Fitting a nanobody to the C-terminal domain of IF5A

An exposed protein strand presents an awkward mixture: greasy side chains that favor burial, charged ones that are costly to strip of water, and backbone groups that need well-aligned partners. The target here, the C-terminal domain of an amniote IF5A translation elongation factor, offers all of these on a site built mainly of strands and acidic loops. The binder was a nanobody (VHH), with three variable loops, CDR1 to CDR3. All structures and changes in binding described here were computed, and none was measured.

Target: LGRKSTGRNEFTLICIQDGYLSLLTETGEVREDLKLPEGELGKEIEGKYNAGEDVQVSVMCAMSEEYAVAIKPCK

Starting nanobody: QVQLQESGGGLVQAGGSLRLSCAASGTIYSIFGDGWYRQAPGKERELVASIYDDRYTGYADSVKGRFTISRDNAKNTVYLQMNSLKPEDTAVYYCAVRPRSSYRYYNYWDYWGQGTQVTVSS

Structure prediction before any mutation:
């Protein structure tokens, strides 16, 4: 069988600490296992967080890995 | 250390409302998050609602639209407003607090209350 990677999940960014993102699910659980990405996306995430903006982070599952791929304004 | 005291539980008819309170006392540092869990007999404890930094909230699918979590920092108290209660909401409700800390654990709650019984009759 081929790979079974699936779509994106959206999380609310609530904290960045020690290079890790604290991501809140809609059901109220927090995951803290993902690192702030390197490069321009990471700079944007950190910049908006430090400016006090509420953002959502899109996380993609690909090849059994998960990483932040985008941000969106909170609804 | 921190002590948590729940109140507001009791017996209520289906369709009714209750407001749970969880007051924190003792040596209190900056609080990062508050949560409400519940456990019915024979079932695992489940997260009902959480609030982080007094504004970021999440809710179990079974309670969305009916329950609201909020926090009053001046009183160090977190609330759970429970509306449109159903018999399935019958459980012991526990509050939990996560202080802001340099030490990080996944799904970690440092302090728990003793629980308050909520019983919803049909």
């Amino acid at each position: 069988l081929g790979r079974k990677s699936t779509g994106r999940n959206e999380f609310t960014l609530i904290c960045i600490q020690d290079g890790y993102l604290s991501l809140l699910t809609e059901t109220g659980e927090v995951r803290e296992d993902l690192k702030l990405p390197e490069g321009e996306l990471g700079k944007e995430i950190e910049g908006k967080y430090n400016a006090g903006e509420d953002v959502q982070v899109s996380v993609m599952c690909a090849m059994s890995e998960e990483y932040a791929v985008a941000i969106k304004p909170c609804k | 250390q921190v002590q948590l005291q729940e109140s507001g539980g009791g017996l209520v008819q289906a369709g009714g409302s209750l407001r749970l309170s969880c007051a924190a006392s003792g040596t209190i540092y900056s609080i990062f998050g508050d949560g409400w869990y519940r456990q019915a007999p024979g079932k695992e404890r489940e997260l009902v609602a959480s609030i982080y930094d007094d504004r970021y909230t999440g809710y179990a699918d079974s309670v969305k639209g009916r329950f609201t979590i909020s926090r009053d920092n001046a009183k160090n108290t977190v609330y759970l407003q429970m509306n449109s209660l159903k018999p399935e909401d019958t459980a012991v409700y526990y509050c939990a607090v996560r202080p802001r800390s340099s030490y990080r654990y996944y799904n970690y709650w440092d302090y728990w209350g003793q629980g308050t019984q909520v019983t919803v009759s049909s």

Residues are numbered sequentially along each chain, without an antibody numbering scheme. Every edit was made in the nanobody, and each mutant was compared with the baseline, the best design up to that point.

1. The first mutant combined R98K and S102Y in CDR3. R98 formed a salt bridge with target E32, while S102 grazed target Q17 and D18. The pair was predicted to be deleterious and was dropped. No reliable pose emerged, so neither the shorter cation nor the bulkier ring could be blamed.

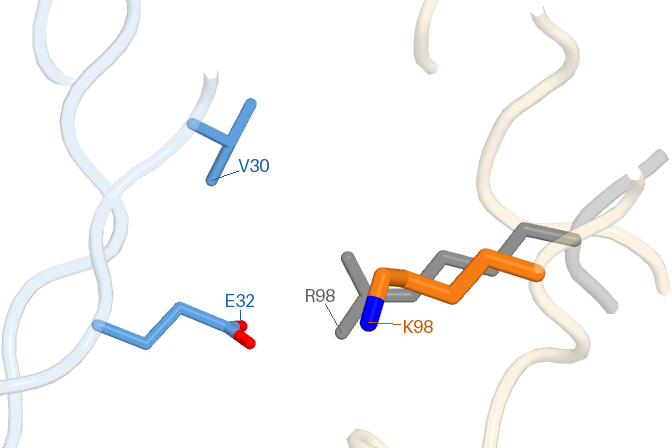
R98K beside target V30 and E32, with the old side chain gray, the new one orange and target residues blue. The close-ups each come from a single predicted structure, whose polar contacts are dashed; a bond that most other predictions lack is treated as absent in the text.

2. F32L in CDR1 was paired with G58R in CDR2. F32 rested on target I14 and C15, and G58 skimmed the target from T25 to G28. Predicted affinity fell, and the starting design remained the baseline. The pose was uncertain, leaving lost ring contact and crowding by arginine as conjectures.

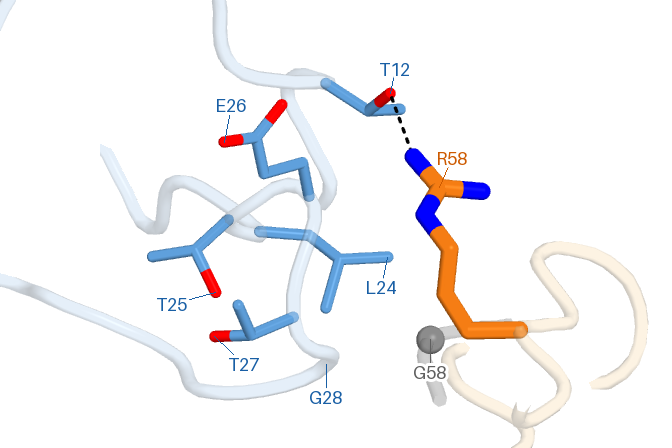
G58R near target T12 and the stretch from L24 to G28.

3. Next came D53R in CDR2 and Y105G in CDR3. The old residues made only glancing contact, D53 with target I14 and Y105 with target E32. This combination was predicted to be beneficial and became the baseline. R53 hydrogen-bonded to the backbone of target I14. Although G105 made little contact itself, its neighbors engaged: Y106 met target R31, and N107 met target E29 and formed a backbone hydrogen bond with target V30. Glycine may have let the loop settle, and arginine may have suited the acidic surface, but their contributions were not separated.

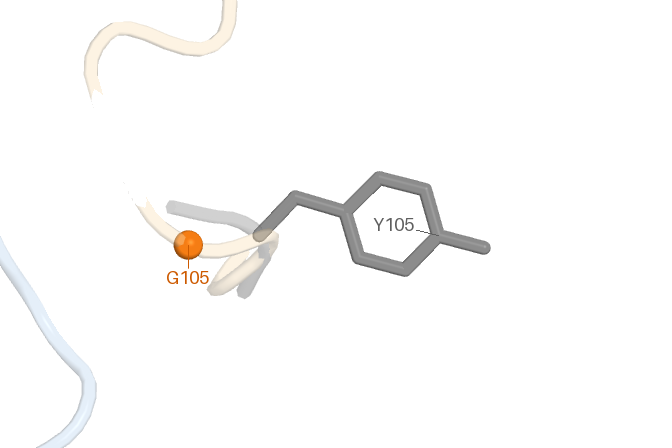
Y105G, with the old binder laid onto the new pose and no target residue close enough to draw.

4. S101G and Y106W both altered CDR3. S101 had no stable partner, whereas Y106 lay against target R31 and D33 and hydrogen-bonded to both. Predicted affinity rose, and both edits were kept. W106 spread across target R3, F11, E29 and R31, the G101 backbone hydrogen-bonded to target Q17, and S102 bonded to target D18. The broader ring may have repaid the lost tyrosine bonds, though glycine could share the credit.

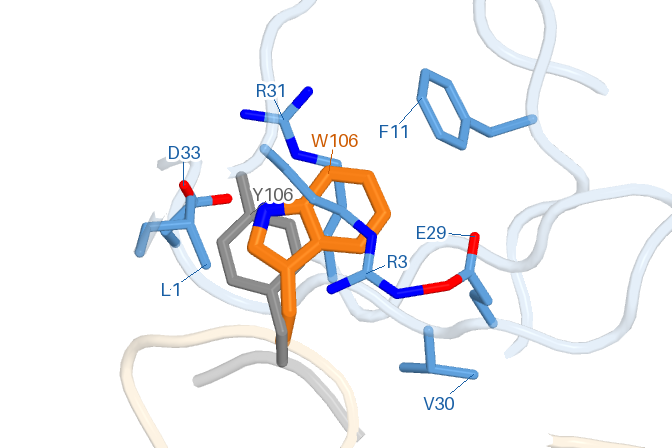
Y106W among target R3, F11, E29, R31 and D33.

5. Y52F removed a hydroxyl from the CDR2 ring that sat on target I14, L24 and V30. The edit was predicted to be helpful and joined the baseline. F52 kept the same partners. These are all hydrocarbon side chains, so phenylalanine probably preserved the fit while avoiding the cost of a hydroxyl in greasy surroundings.

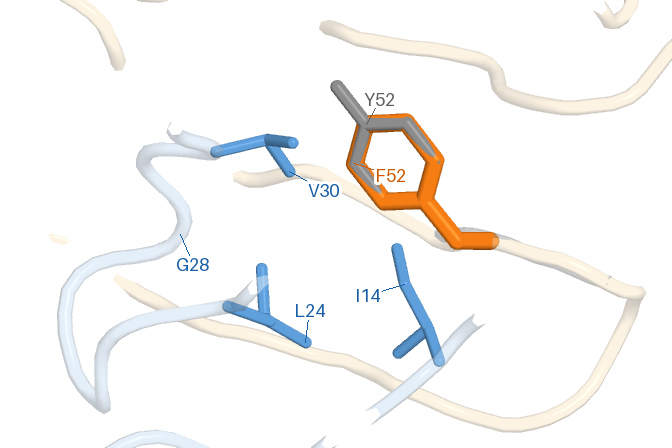
Y52F with target I14, L24, G28 and V30.

6. F32L was tried alone, replacing the ring that covered target I14 and C15. Predicted affinity fell sharply, and F32 stayed. Leucine reached target I14 but lost C15, and added contacts from R53 and R98 did not compensate. A flat aromatic face apparently suited this spot better than a smaller, branched chain.

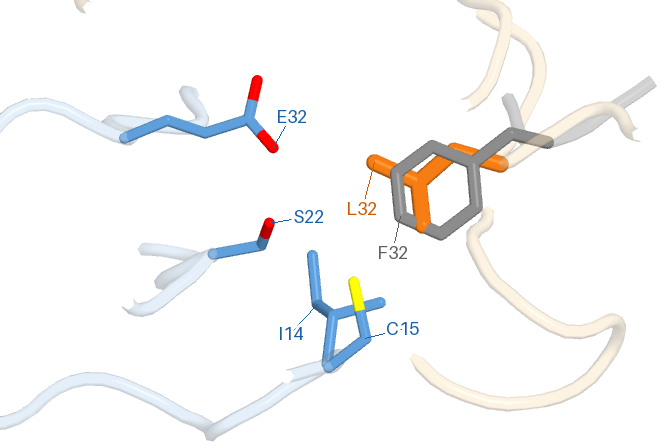
F32L with target I14, C15, S22 and E32.

7. R55H and R98K replaced arginines that formed salt bridges with target D54 and E32, respectively. Together they were predicted to be harmful and were set aside. H55, shorter and usually uncharged, scarcely reached its partner, while K98 kept its bridge and F32 gained contact with target S22. Either the lost bridge or lysine's different geometry could have mattered.

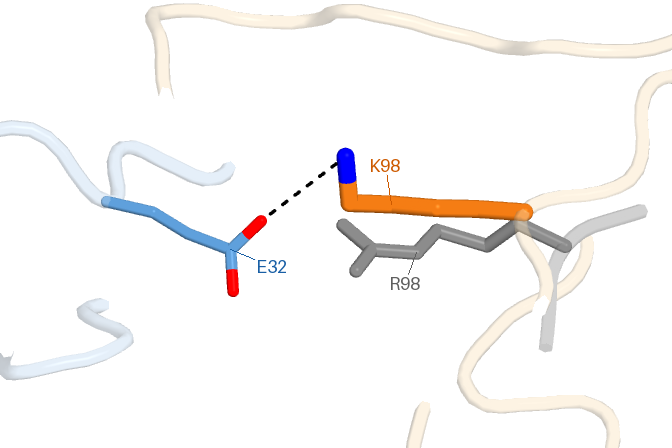
R98K opposite target E32.

8. F32Y and F52L changed the rings lying on target I14 and C15 and on target I14, L24 and V30, respectively. The mutant was predicted to be strongly deleterious and was discarded. It gave no dependable pose. An added hydroxyl or reduced bulk might each have disturbed this nonpolar patch.

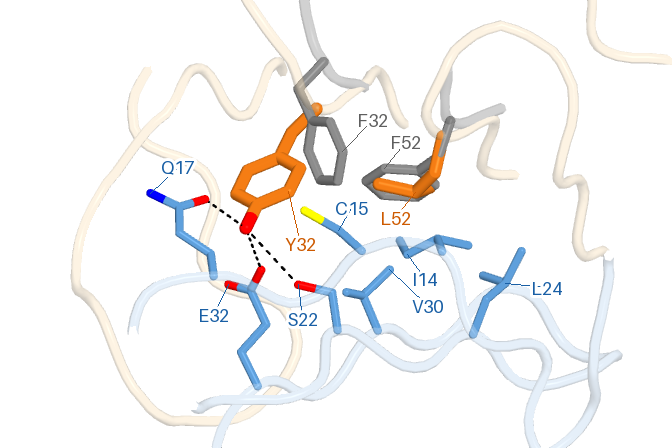
F32Y and F52L near target I14, C15, L24 and V30.

9. F32L was combined with R55H, altering the ring on target I14 and C15 and the bridge to target D54. Predicted affinity fell, so the baseline stood. L32 retained both partners this time, H55 hardly met target D54, and R53 gained contact with target I14. Given mutant 6, leucine was a plausible cause: touching the same residues need not mean fitting them equally well.

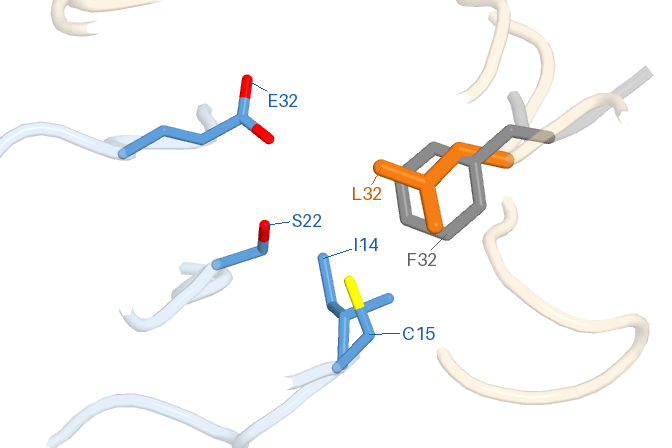
F32L beside target I14, C15, S22 and E32.

10. F52Y restored the hydroxyl over target I14, L24 and V30, while Y103T shrank a CDR3 residue that only brushed target E32. The pair was predicted to be very harmful and was rejected. Both positions kept their contacts, but W106 lost target F11. The hydroxyl's return probably contributed, as mutant 5 suggested, and Y103 may have helped shape the loop.

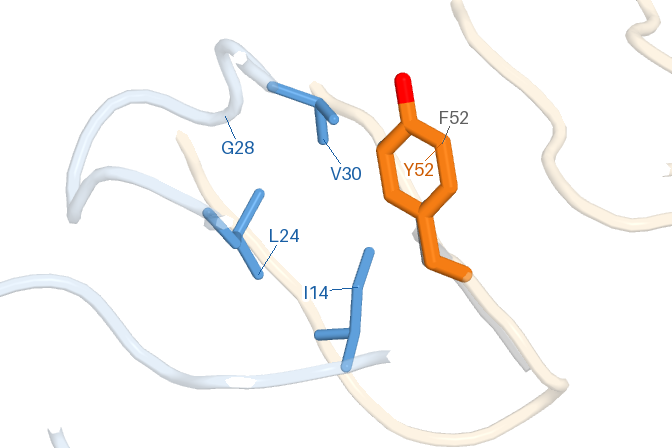
F52Y with target I14, L24, G28 and V30.

11. W106K put a flexible cation in place of the ring spanning target F11, E29 and R31. This was predicted to be deleterious, and tryptophan was retained. K106 found no lasting partner despite the acidic residues nearby. Contacts to target Q17 appeared, but hydrogen bonds were lost from R53 to target I14, G105 to target E32, and N107 to target E29. The ring therefore seemed to anchor its neighbors too.

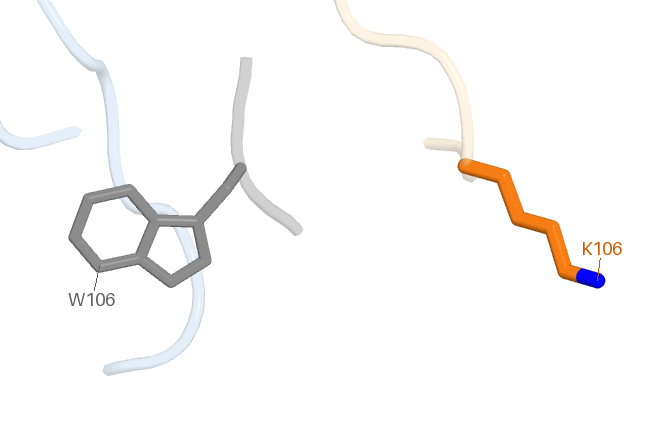
W106K, with the old binder laid onto the new pose and no target residue near enough to draw.

12. R100H and W106Y were made together in CDR3. R100 lay along target C15 and Q17, and W106 covered target F11, E29 and R31. Predicted affinity fell steeply, and neither edit was kept. H100 lost steady contact. Y106 still met target E29 and R31, hydrogen-bonding to the former, but missed F11, and N107 lost its bond to target E29. Both replacements may have lacked reach.

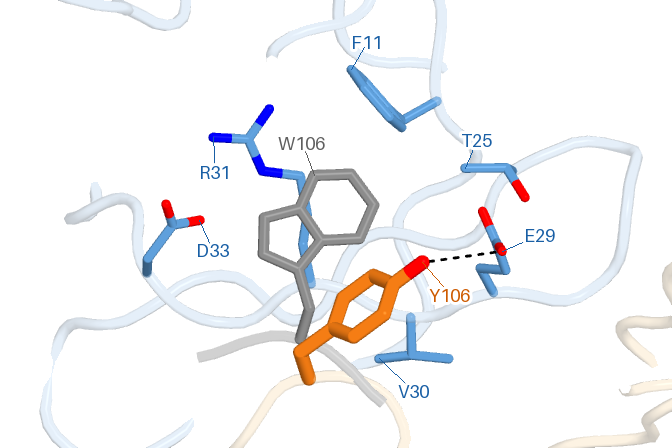
W106Y among target F11, E29, R31 and D33.

13. Y56V in CDR2 accompanied S102T in CDR3. Y56 contacted target T12, I14 and D54, hydrogen-bonding to the last, while S102 sat loosely by target Q17 and D18. The prediction was strongly deleterious, leaving the baseline unchanged. V56 touched target T12 and L24 but lost I14 and D54. Since T102 remained peripheral, the missing tyrosine was the likelier cause.

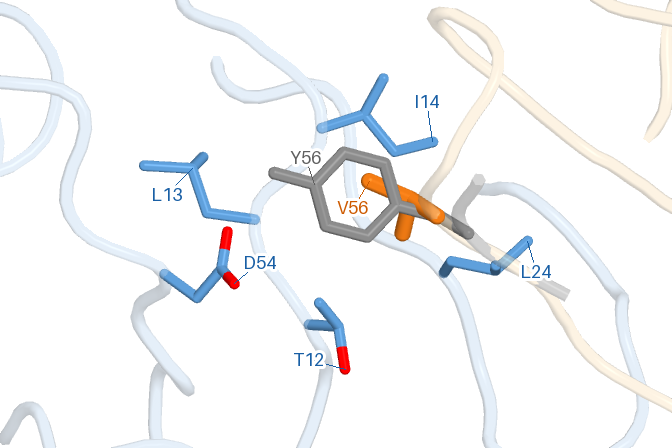
Y56V with target T12, I14, L24 and D54.

14. Y56Q and R104L replaced the tyrosine on target T12, I14 and D54 and a CDR3 arginine leaning on target Y20. A large fall in predicted affinity ruled the pair out. Without a trustworthy pose, the loss of the ring could not be distinguished from the loss of the charge.

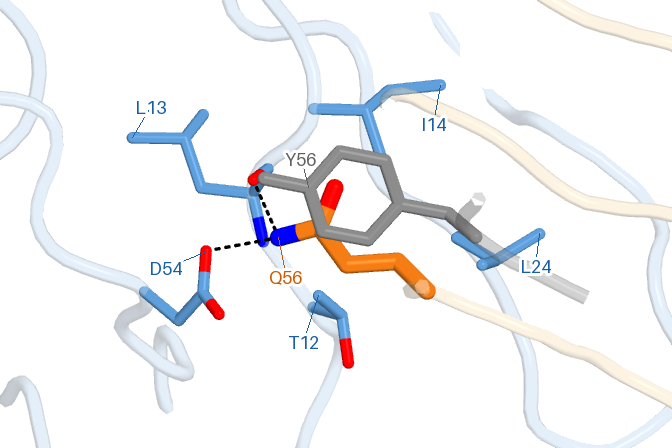
Y56Q near target T12, I14, L24 and D54.

15. G58Q and Y59T changed adjacent CDR2 residues. G58 passed lightly over target T25 to G28, and Y59 shared a backbone hydrogen bond with target E26. The edits were predicted to be markedly harmful and were abandoned. Q58 met target L24, E26 and G28 and bonded to the T25 backbone, but T59 disengaged. L47, S50 and Y56 also lost packing against target E29, G28 and D54, respectively. The new side chain may have wedged the surfaces apart.

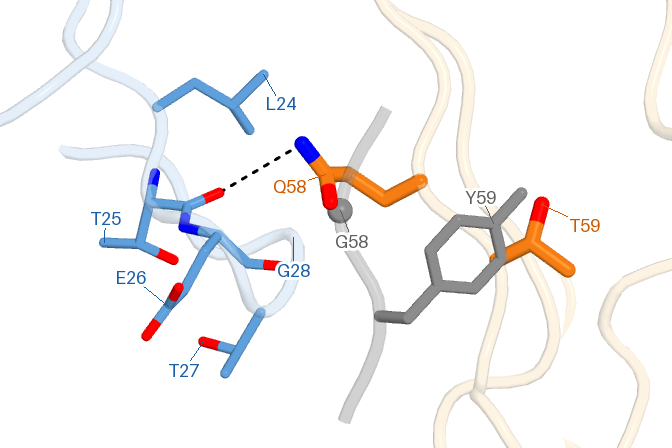
G58Q alongside target L24 to G28.

16. F52V shrank the residue on target I14, L24 and V30, and R100F put a ring in place of the arginine along target C15 and Q17. Predicted affinity fell heavily, and the baseline held. V52 reached only target I14, while F100 just grazed target Q17. F32 exchanged target C15 for S22 and V30, perhaps shifting toward the space that valine left empty.

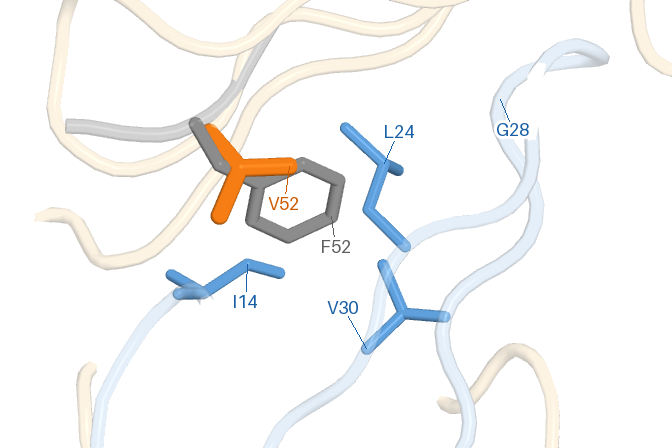
F52V with target I14, L24, G28 and V30.

17. F32L, at the contact with target I14 and C15, was joined by Y56F, at the contact with target T12, I14 and D54. This mutant was predicted to be deleterious and was not adopted. L32 lost target C15, and F56 kept its packing but could not hydrogen-bond to target D54. Leucine alone had fared worse still, which the contacts did not explain, so the hydroxyl's value remained unsettled.

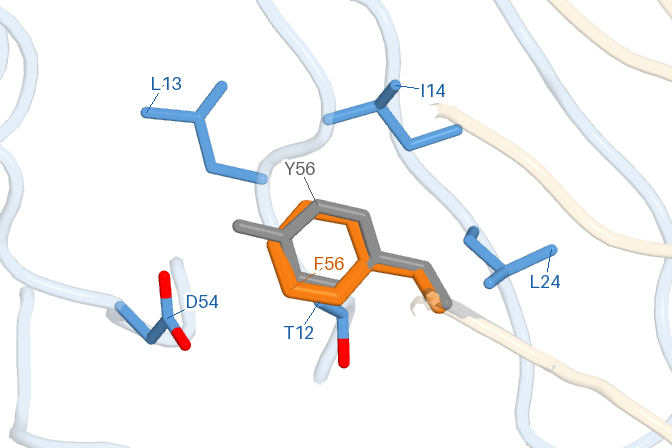
Y56F beside target T12, I14, L24 and D54.

18. R55H was tested alone, replacing the arginine bridged to target D54. It was predicted to be neutral, and the baseline kept R55. Histidine made only faint contact, so the bridge apparently added little, perhaps because water competed for the charges. This pointed toward R98K in mutant 7 and F32L in mutant 9 as the likelier liabilities.

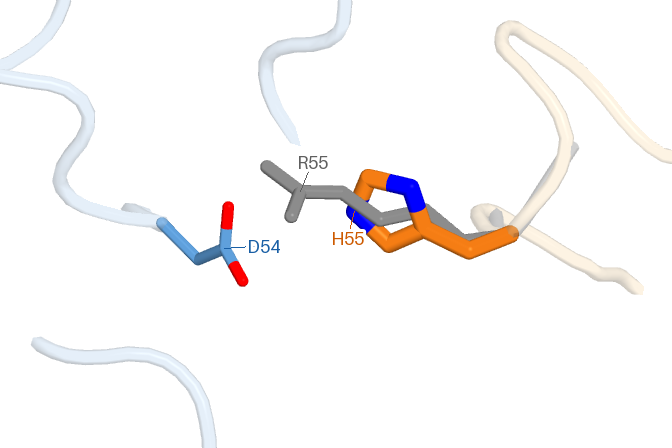
R55H opposite target D54.

The best design was mutant 5, carrying Y52F, D53R, S101G, Y105G and Y106W. Its predicted affinity was far above that of the start, and its interface was modelled with confidence.

Final nanobody: QVQLQESGGGLVQAGGSLRLSCAASGTIYSIFGDGWYRQAPGKERELVASIFRDRYTGYADSVKGRFTISRDNAKNTVYLQMNSLKPEDTAVYYCAVRPRGSYRGWNYWDYWGQGTQVTVSS

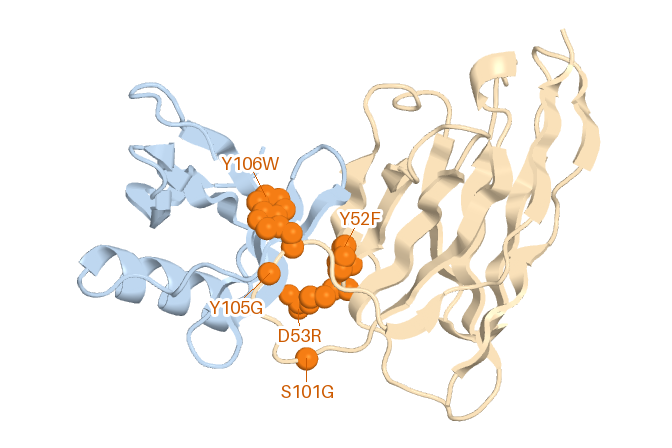
The final complex, with the target pale blue, the binder pale orange and side chains that differ from the start as orange spheres.

The predictions favored aromatic cover for the target's nonpolar patch around I14, C15, L24 and V30, with phenylalanine at binder positions 32 and 52 and tyrosine alongside at 56. They also favored tryptophan at binder position 106, spanning target F11, E29 and R31. Next to it, G105 and N107 made backbone hydrogen bonds with target E32 and V30, while binder Y59 did the same with target E26.

On weaker evidence from paired edits, the predictions supported arginine at binder positions 53, 98, 100 and 104, facing the target's I14 backbone, E32, C15 and Q17, and Y20, respectively, along with glycine at 58, 101 and 105. The salt bridge from binder R55 appeared dispensable. What the predictions disfavored was shrinking the key rings, adding a hydroxyl at binder position 52, putting lysine at 106 and, less certainly, adding bulk at 58.